Q: What are the two sequences?

A: The target is a BON domain-containing protein from Gemmataceae, possibly just one domain of it: MLHTPTGPVHVLPAHAAEPESTALLLAADIRLRHRGLLRELCIEVRDGGAVLHGHAVSYYGKQMALHEARRIGIAVVANRIVVDH

The starting binder is an antibody Fv: VH: EVQLVESGGDLVKPGGSLKLSCAASGFTFSNSVMSWVRQTPDKRLEWVATILSVSGETYYPDTVKGRFTISRDNAKNTLYLQMSSLKSEDTAMYYCTRERLDLSLGDATLEYWGQGTSVTVSS VL: NIMMTQSPSSLAVSAGEKVTMNCKSSQSVLDEFENINYLAWYQQKPGQSPKLLIYWASTRASGVPDRFTGSGSGTDFTLTISSVQTEDLAVYYCHQDYNVDSQTFGGGTKLEIK

Q: Where do they meet?

A: The heavy chain covers a helical face bearing Leu24, Leu25, Asp29, Leu32 and Arg33, and reaches His15, Arg71 and Ile72. The light chain meets Arg31, the loop from Arg35 to Arg39, and a patch around Val57. Residues without a chain label are the target's, and numbering is sequential along each chain, not an antibody scheme.

All structures and outcomes here are computed predictions, not assay measurements. Each design is built on the best so far, the template, and compared with it.

Q: Heavy-chain Glu99 grazes Leu32, and the backbone of heavy-chain Gly106 hydrogen-bonds to Arg35. Do E99P and G106A together impair binding?

A: No, predicted binding improves, and this becomes the template. The alanine keeps the backbone bond and nestles against Ala28, Arg31 and Leu32. The proline makes no lasting contact but may stiffen CDR-H3. Either swap could be responsible.

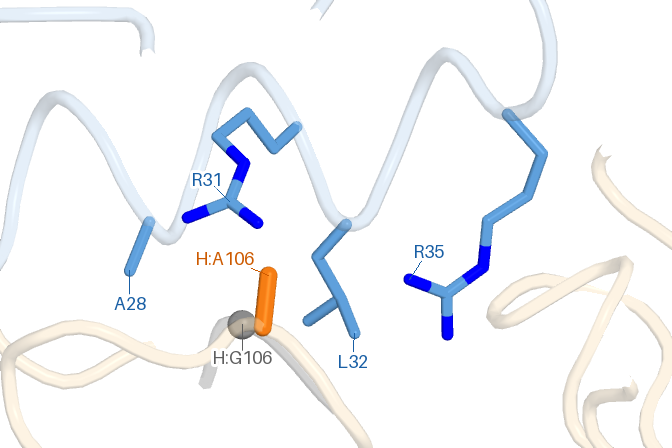
Heavy-chain G106A beside Ala28, Arg31, Leu32 and Arg35, with the old side chain gray, the new one orange and target residues blue. The close-ups each come from a single predicted structure, whose polar contacts are dashed; the discussion ignores those that don't recur across predictions.

Q: Heavy-chain Ser30 sits lightly against His15 and Ala16, and light-chain Tyr98 rests on Arg35. With S30A and Y98H, is affinity lost or gained?

A: Predicted affinity drops. The alanine's backbone bonds to His15, but the histidine only brushes Arg35, which also loses its hydrogen bond to light-chain Tyr38. Looser support for Arg35 is a plausible cause, though the swaps are not separated.

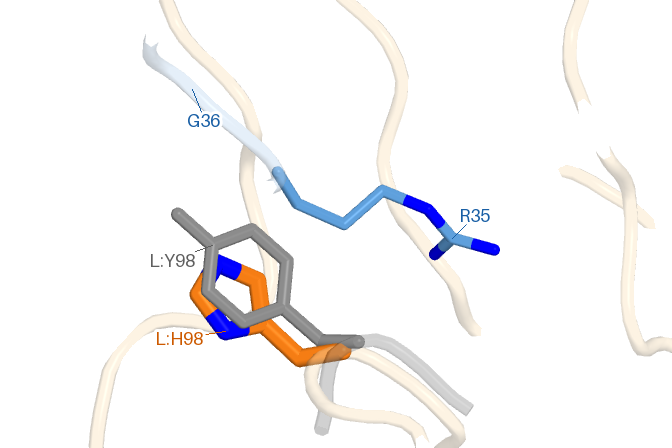
Light-chain Y98H with Arg35 and Gly36.

Q: Heavy-chain Tyr59 lies against Arg33 and hydrogen-bonds to it, heavy-chain Leu105 skims Arg31, and light-chain Phe33 covers Leu37, Leu38, Arg39, His55, Ala56, Val57 and Asp84. Are Y59R, L105E and F33W tolerated?

A: No, the predicted loss is large. The tryptophan covers the same patch, and the glutamate hardly reaches Arg31 or Arg35. The new arginine trades a hydrogen bond for a like charge near Arg33, making repulsion the leading suspect.

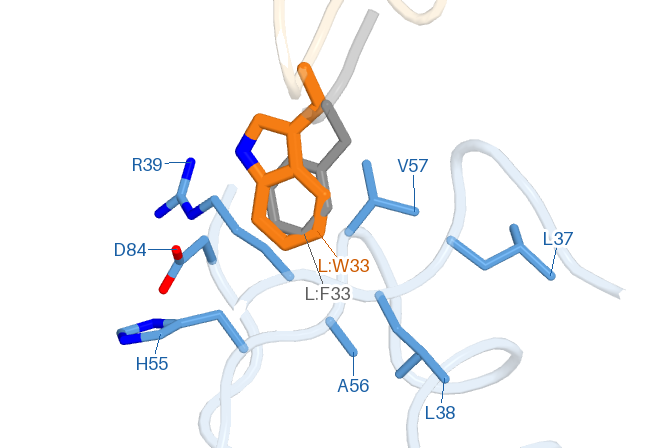
Light-chain F33W over Leu37, Leu38, Arg39, His55, Ala56, Val57 and Asp84.

Q: Heavy-chain Glu57 forms a salt bridge with Arg71. Would E57D be a step backward?

A: No, in the model it is more like standing still, so the template stays. The aspartate bridges both Arg71 and Arg33. Either acid seems to suit this basic corner.

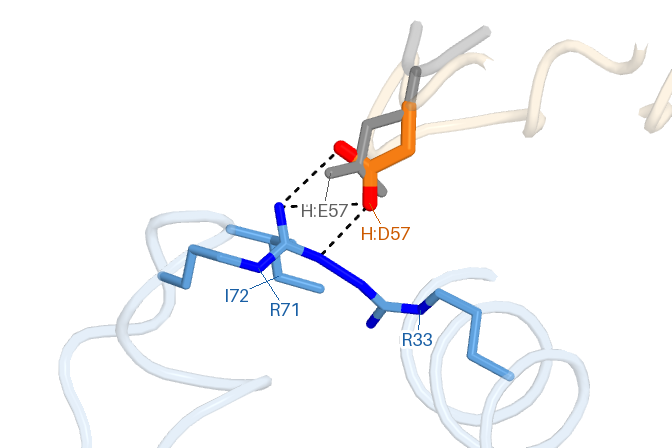
Heavy-chain E57D with Arg33, Arg71 and Ile72.

Q: Heavy-chain Val54 sits among His15, Thr22, Leu25 and Leu26. Does V54Y impair binding?

A: Yes, predicted binding suffers. The tyrosine reaches Pro13, Ile72 and Ile74 and makes a backbone bond to Asp29, but leaves His15, as does the hydrogen bond from heavy-chain Asn31. The ring probably displaces a fit that suits compact valine.

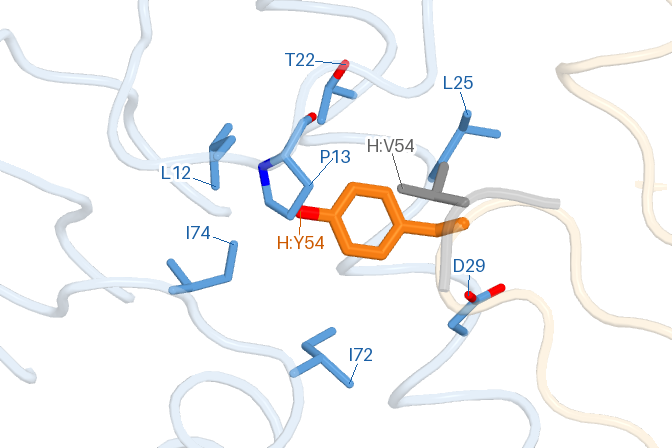
Heavy-chain V54Y among Pro13, Thr22, Leu25, Asp29, Ile72 and Ile74.

Q: Heavy-chain Val33 only just reaches Asp29. Does V33K lose or gain affinity?

A: It gains predicted affinity and becomes the template. The lysine lies against Leu32, and heavy-chain Ser30 regains a backbone bond to His15. Its long hydrocarbon stem likely supplies packing that valine cannot. Charge near Asp29 might help, but no salt bridge appears in this design.

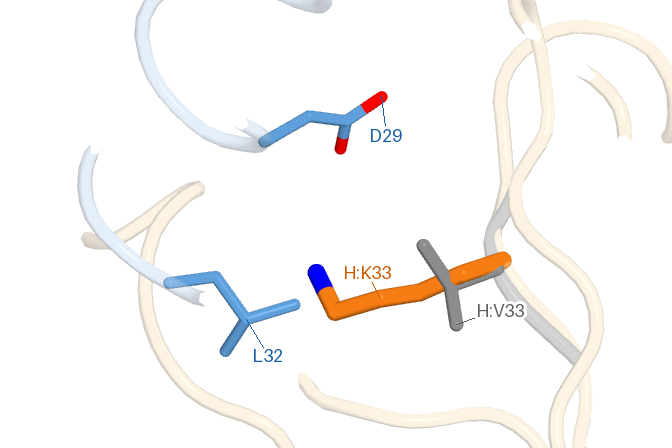
Heavy-chain V33K beside Asp29 and Leu32.

Q: Heavy-chain Ser30 has that backbone bond, and light-chain Phe33 spans its broad patch. Are S30P and F33L tolerated?

A: No, computed affinity falls. The proline keeps the bond. The leucine touches Gly36, Leu37, Leu38 and Val57, giving up Arg39, His55, Ala56 and Asp84. Reduced coverage or a constrained CDR-H1 could be the cost.

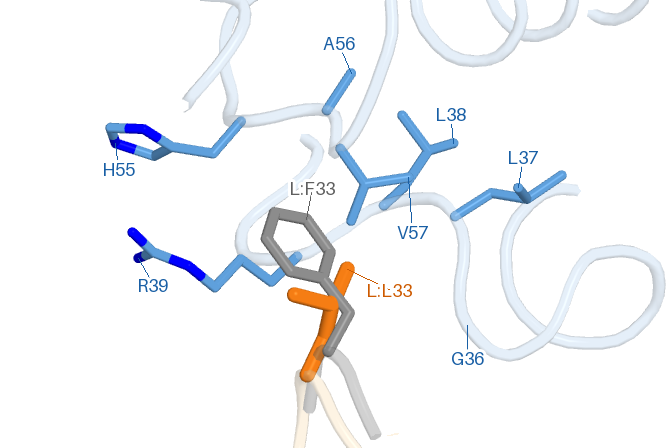
Light-chain F33L near Gly36, Leu37, Leu38, Arg39 and Val57.

Q: Heavy-chain Ala106 contacts Ala28 and Arg31 and bonds to Arg35. Would reverting it with A106G be a step backward?

A: No, the prediction hardly moves, and the template keeps alanine. Glycine loses the packing but holds its backbone bond, although light-chain Tyr98 loses its own to Arg35. The methyl seems dispensable, hinting that heavy-chain E99P mattered more in the first design.

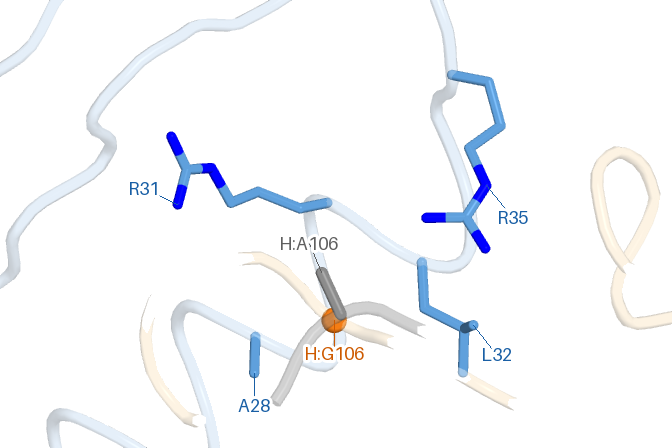
Heavy-chain A106G with Ala28, Arg31, Leu32 and Arg35.

Q: On the heavy chain, Lys33 rests on Leu32, Tyr59 holds Arg33, and Ala106 bonds to Arg35. Do K33N, Y59K and A106Y impair binding?

A: Yes, severely, by prediction. The asparagine hydrogen-bonds to Asp29 but leaves Leu32, and the new lysine meets Arg33 without a hydrogen bond. The new tyrosine touches Ala28 and Leu32 but loses the Arg35 bond. Crowding there and positive charge beside Arg33 may both contribute.

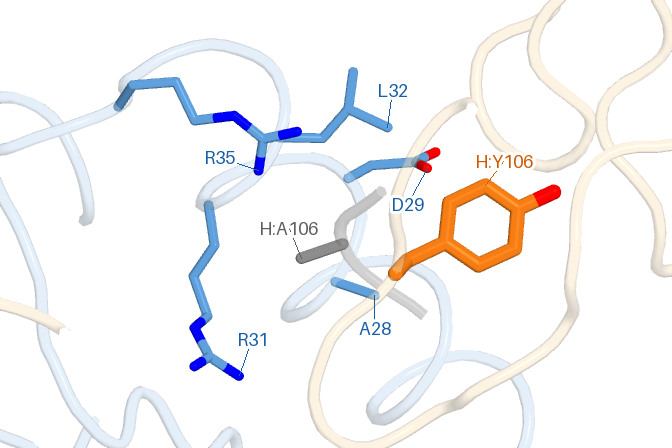
Heavy-chain A106Y with Ala28, Asp29, Arg31, Leu32 and Arg35.

Q: Heavy-chain Asn31 hydrogen-bonds to His15 and touches Leu25, while light-chain Phe33 covers the Val57 patch. Do N31D and F33V lose or gain affinity?

A: Neither, in the prediction, so the template stands. The aspartate keeps both contacts, and the valine covers Gly36 through Arg39 plus Val57. Unless the swaps offset each other, the ring is not essential, so smaller size alone is a doubtful explanation for the loss with light-chain F33L.

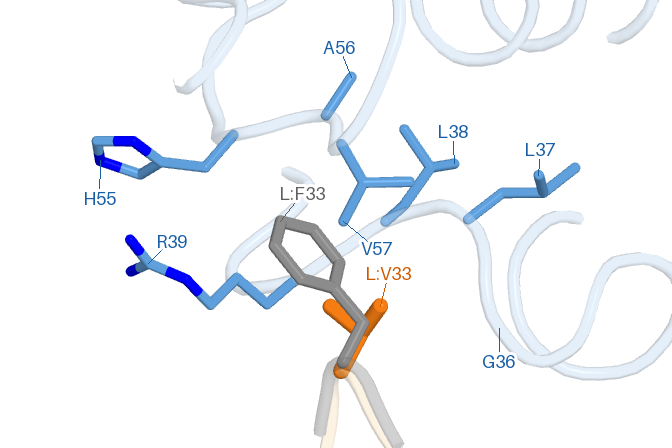
Light-chain F33V near Gly36, Leu37, Leu38, Arg39 and Val57.

Q: Heavy-chain Leu52 leans on Asp29. Is L52G tolerated?

A: No, modelled affinity is lost. Glycine makes no steady contact, and a new hydrogen bond from heavy-chain Ser55 to Asp29 does not compensate. Removing the side chain probably leaves a gap against the helix.

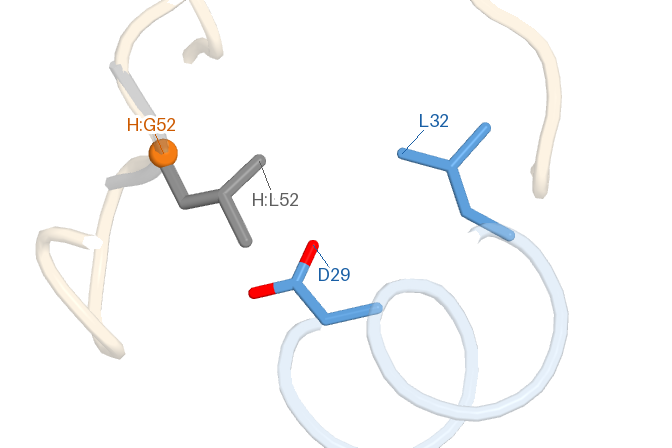
Heavy-chain L52G near Asp29 and Leu32.

Q: Heavy-chain Ser30 bonds to His15, and light-chain Asp31 to the backbone of Gly36. Would S30A with D31E be a step backward?

A: Yes, predicted binding worsens. Both bonds survive, and the glutamate adds packing on Arg35 and Gly36, so the contacts do not explain it. All three designs replacing heavy-chain Ser30 fare worse, though each carries another swap.

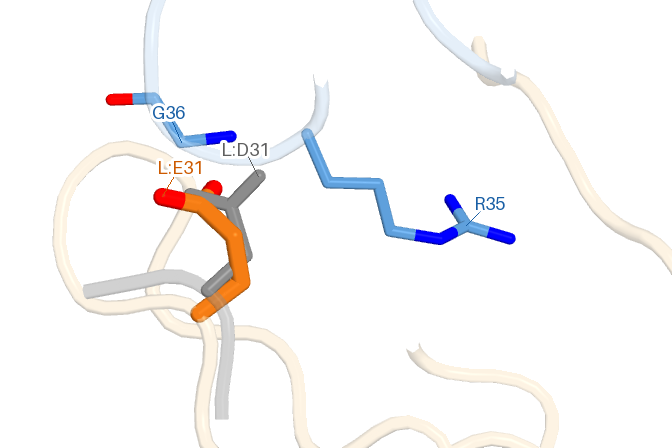
Light-chain D31E beside Arg35 and Gly36.

Q: Heavy-chain Asn31 holds His15, heavy-chain Leu105 grazes Ala28, and light-chain Tyr98 braces Arg35. Do N31R, L105F and Y98L impair binding?

A: Yes, the model shows weaker binding. The arginine bonds to Ser21 and Thr22 instead, and heavy-chain Ser30 and Val54 also let go of His15. The phenylalanine merely brushes Arg31. The leucine keeps its Arg35 contacts, but light-chain Asp97 loses its salt bridge there. Releasing His15 may be part of the cost.

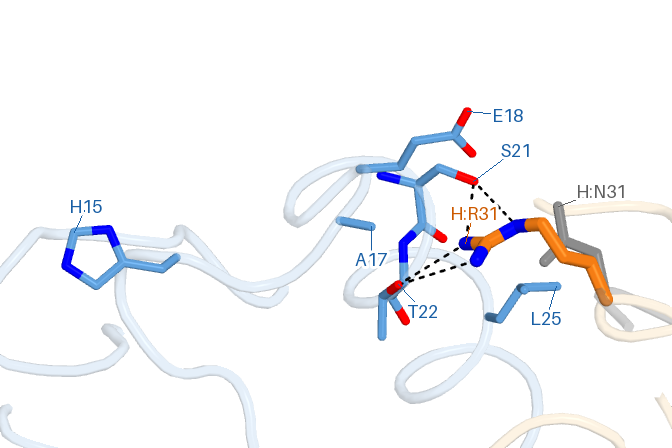
Heavy-chain N31R with His15, Ser21, Thr22 and Leu25.

Q: Heavy-chain Ser55 has no steady contact, heavy-chain Leu101 skims Leu25, and light-chain Asp97 holds Arg35 by a salt bridge and a backbone bond. Do S55T, L101G and D97P lose or gain affinity?

A: They gain predicted affinity, and all three enter the template. The threonine meets Ile72, the glycine has no lasting contact, and the proline gives up both bonds to Arg35. Heavy-chain Leu103 now reaches Ser21, and heavy-chain Ser104 reaches Leu24. A better-seated CDR-H3 may outweigh the lost bonds, but no single swap can be credited.

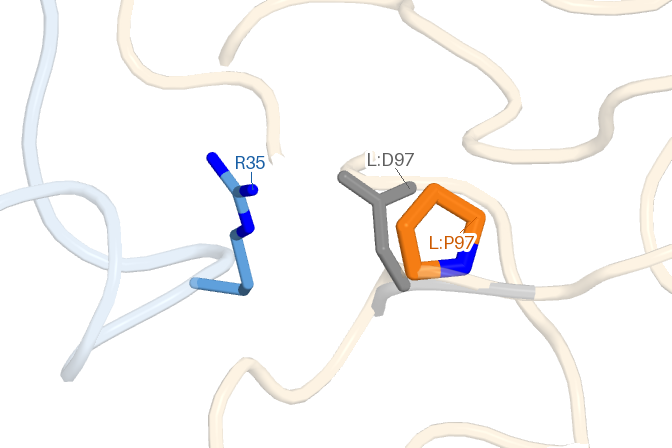
Light-chain D97P beside Arg35.

Q: Heavy-chain Leu52 still leans on Asp29. Is L52M tolerated?

A: Yes, with computed affinity about unchanged, and the template keeps leucine. Methionine makes the same contact, while light-chain Asp101 picks up a salt bridge to Arg33. Given the loss with glycine, this position seems to need nonpolar bulk.

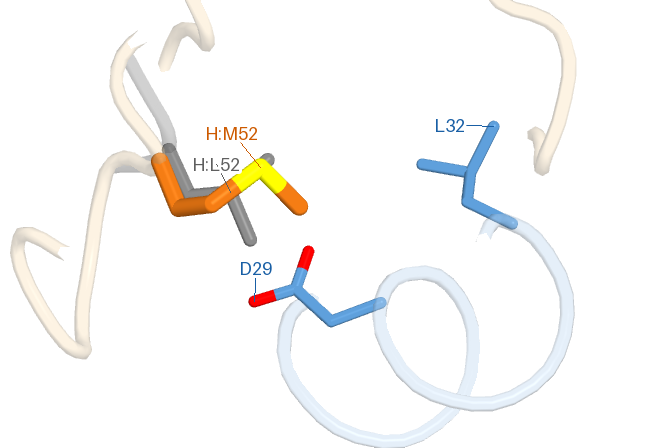
Heavy-chain L52M near Asp29 and Leu32.

Q: On the heavy chain, Thr55 touches Ile72, Tyr59 holds Arg33, and Asp107 grazes Leu32 and Arg35. Would T55I, Y59G and D107S be a step backward?

A: Yes, a long one in the prediction. The isoleucine adds Pro13 and the serine only brushes Leu32, while the glycine abandons Arg33. Both CDR-H1 bonds to His15 vanish too. Losing the tyrosine is a likely factor, since all three designs without it fall sharply, though it is never swapped alone.

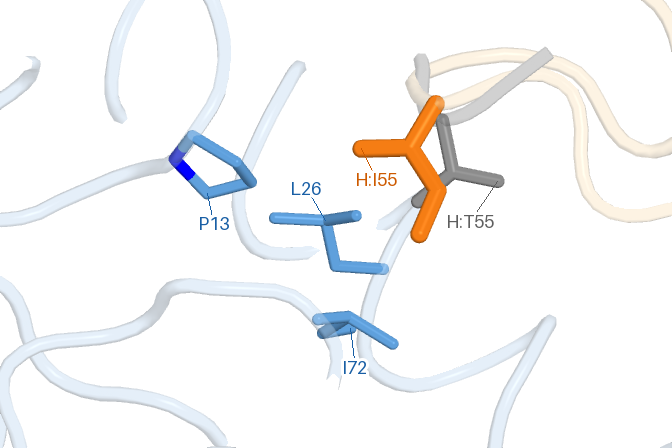
Heavy-chain T55I with Pro13, Leu26 and Ile72.

Q: Heavy-chain Thr55 meets Ile72, heavy-chain Leu103 covers Ser21, Leu24 and Leu25, and light-chain Tyr98 lies on Arg35. Do T55I, L103N and Y98R impair binding?

A: Yes, predicted binding is far weaker. The isoleucine and arginine keep their predecessors' contacts, but the polar asparagine leaves the leucine patch. Lost hydrophobic packing and added positive charge beside Arg35 are both plausible causes, and T55I is not cleared either.

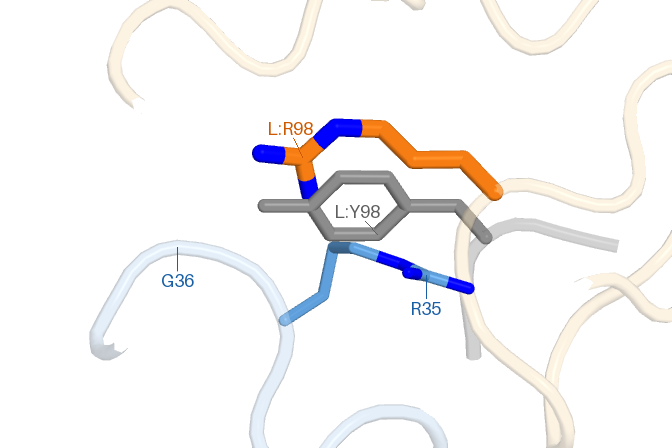
Light-chain Y98R beside Arg35 and Gly36.

Q: Heavy-chain Leu103 covers that same patch. Does L103F lose or gain affinity?

A: Neither, as modelled, so the template stays. The phenylalanine keeps only Leu25, while heavy-chain Lys33 gains a salt bridge to Asp29. A hydrophobe against Leu25 may be enough.

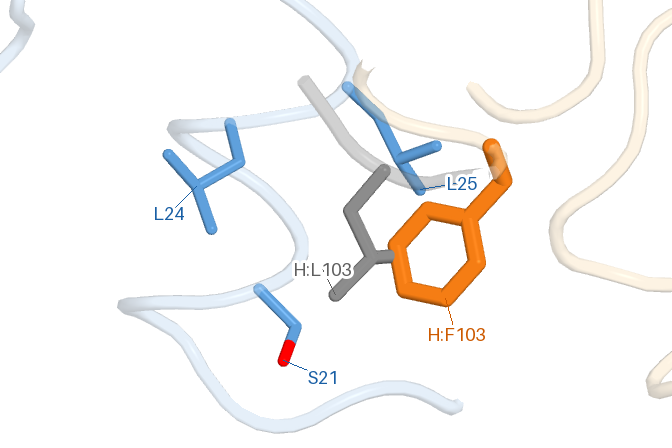
Heavy-chain L103F with Ser21, Leu24 and Leu25.

Q: Which design is best overall?

A: The one carrying heavy-chain V33K, S55T, E99P, L101G and G106A with light-chain D97P. It is predicted to bind far better than the start, with a confidently modelled interface: VH: EVQLVESGGDLVKPGGSLKLSCAASGFTFSNSKMSWVRQTPDKRLEWVATILSVTGETYYPDTVKGRFTISRDNAKNTLYLQMSSLKSEDTAMYYCTRPRGDLSLADATLEYWGQGTSVTVSS VL: NIMMTQSPSSLAVSAGEKVTMNCKSSQSVLDEFENINYLAWYQQKPGQSPKLLIYWASTRASGVPDRFTGSGSGTDFTLTISSVQTEDLAVYYCHQPYNVDSQTFGGGTKLEIK

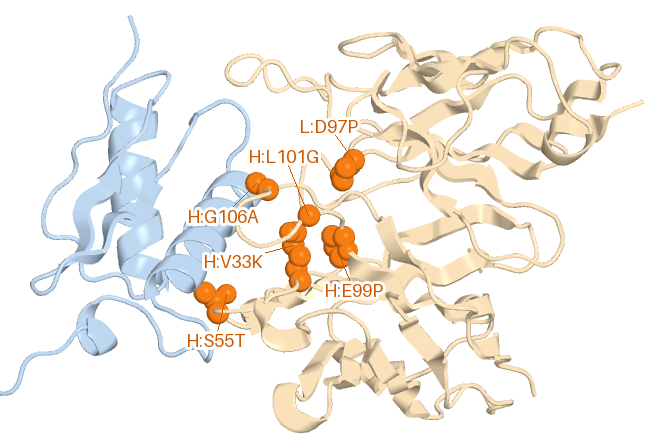
The final complex, target pale blue and binder pale orange, with side chains that differ from the start as orange spheres.

Q: What does this target want from a binder?

A: The predictions favor nonpolar packing along the helix, supported by polar contacts to His15 and the arginines. On the heavy chain, that means lysine at 33 against Leu32, leucine or methionine at 52, compact valine at 54, and leucine or phenylalanine at 103. They also favor an acid at 57 for Arg71 and, less certainly, serine at 30, asparagine or aspartate at 31 for His15, tyrosine at 59 for Arg33, and a small residue at 106 whose backbone reaches Arg35.

On the light chain, Tyr38 and Tyr98 hold Arg35, Asp31 holds Gly36, Glu34 pairs with Arg31, and Val100 packs against Leu32 and Arg33. Position 33 covers the Val57 patch with phenylalanine, or possibly valine, and the salt bridge from 97 appears expendable.

The predictions argue against tyrosine at heavy-chain 54 and glycine at heavy-chain 52. Designs with several swaps also caution against positive charges beside Arg33 or Arg35, a polar residue at heavy-chain 103, and changes that release His15.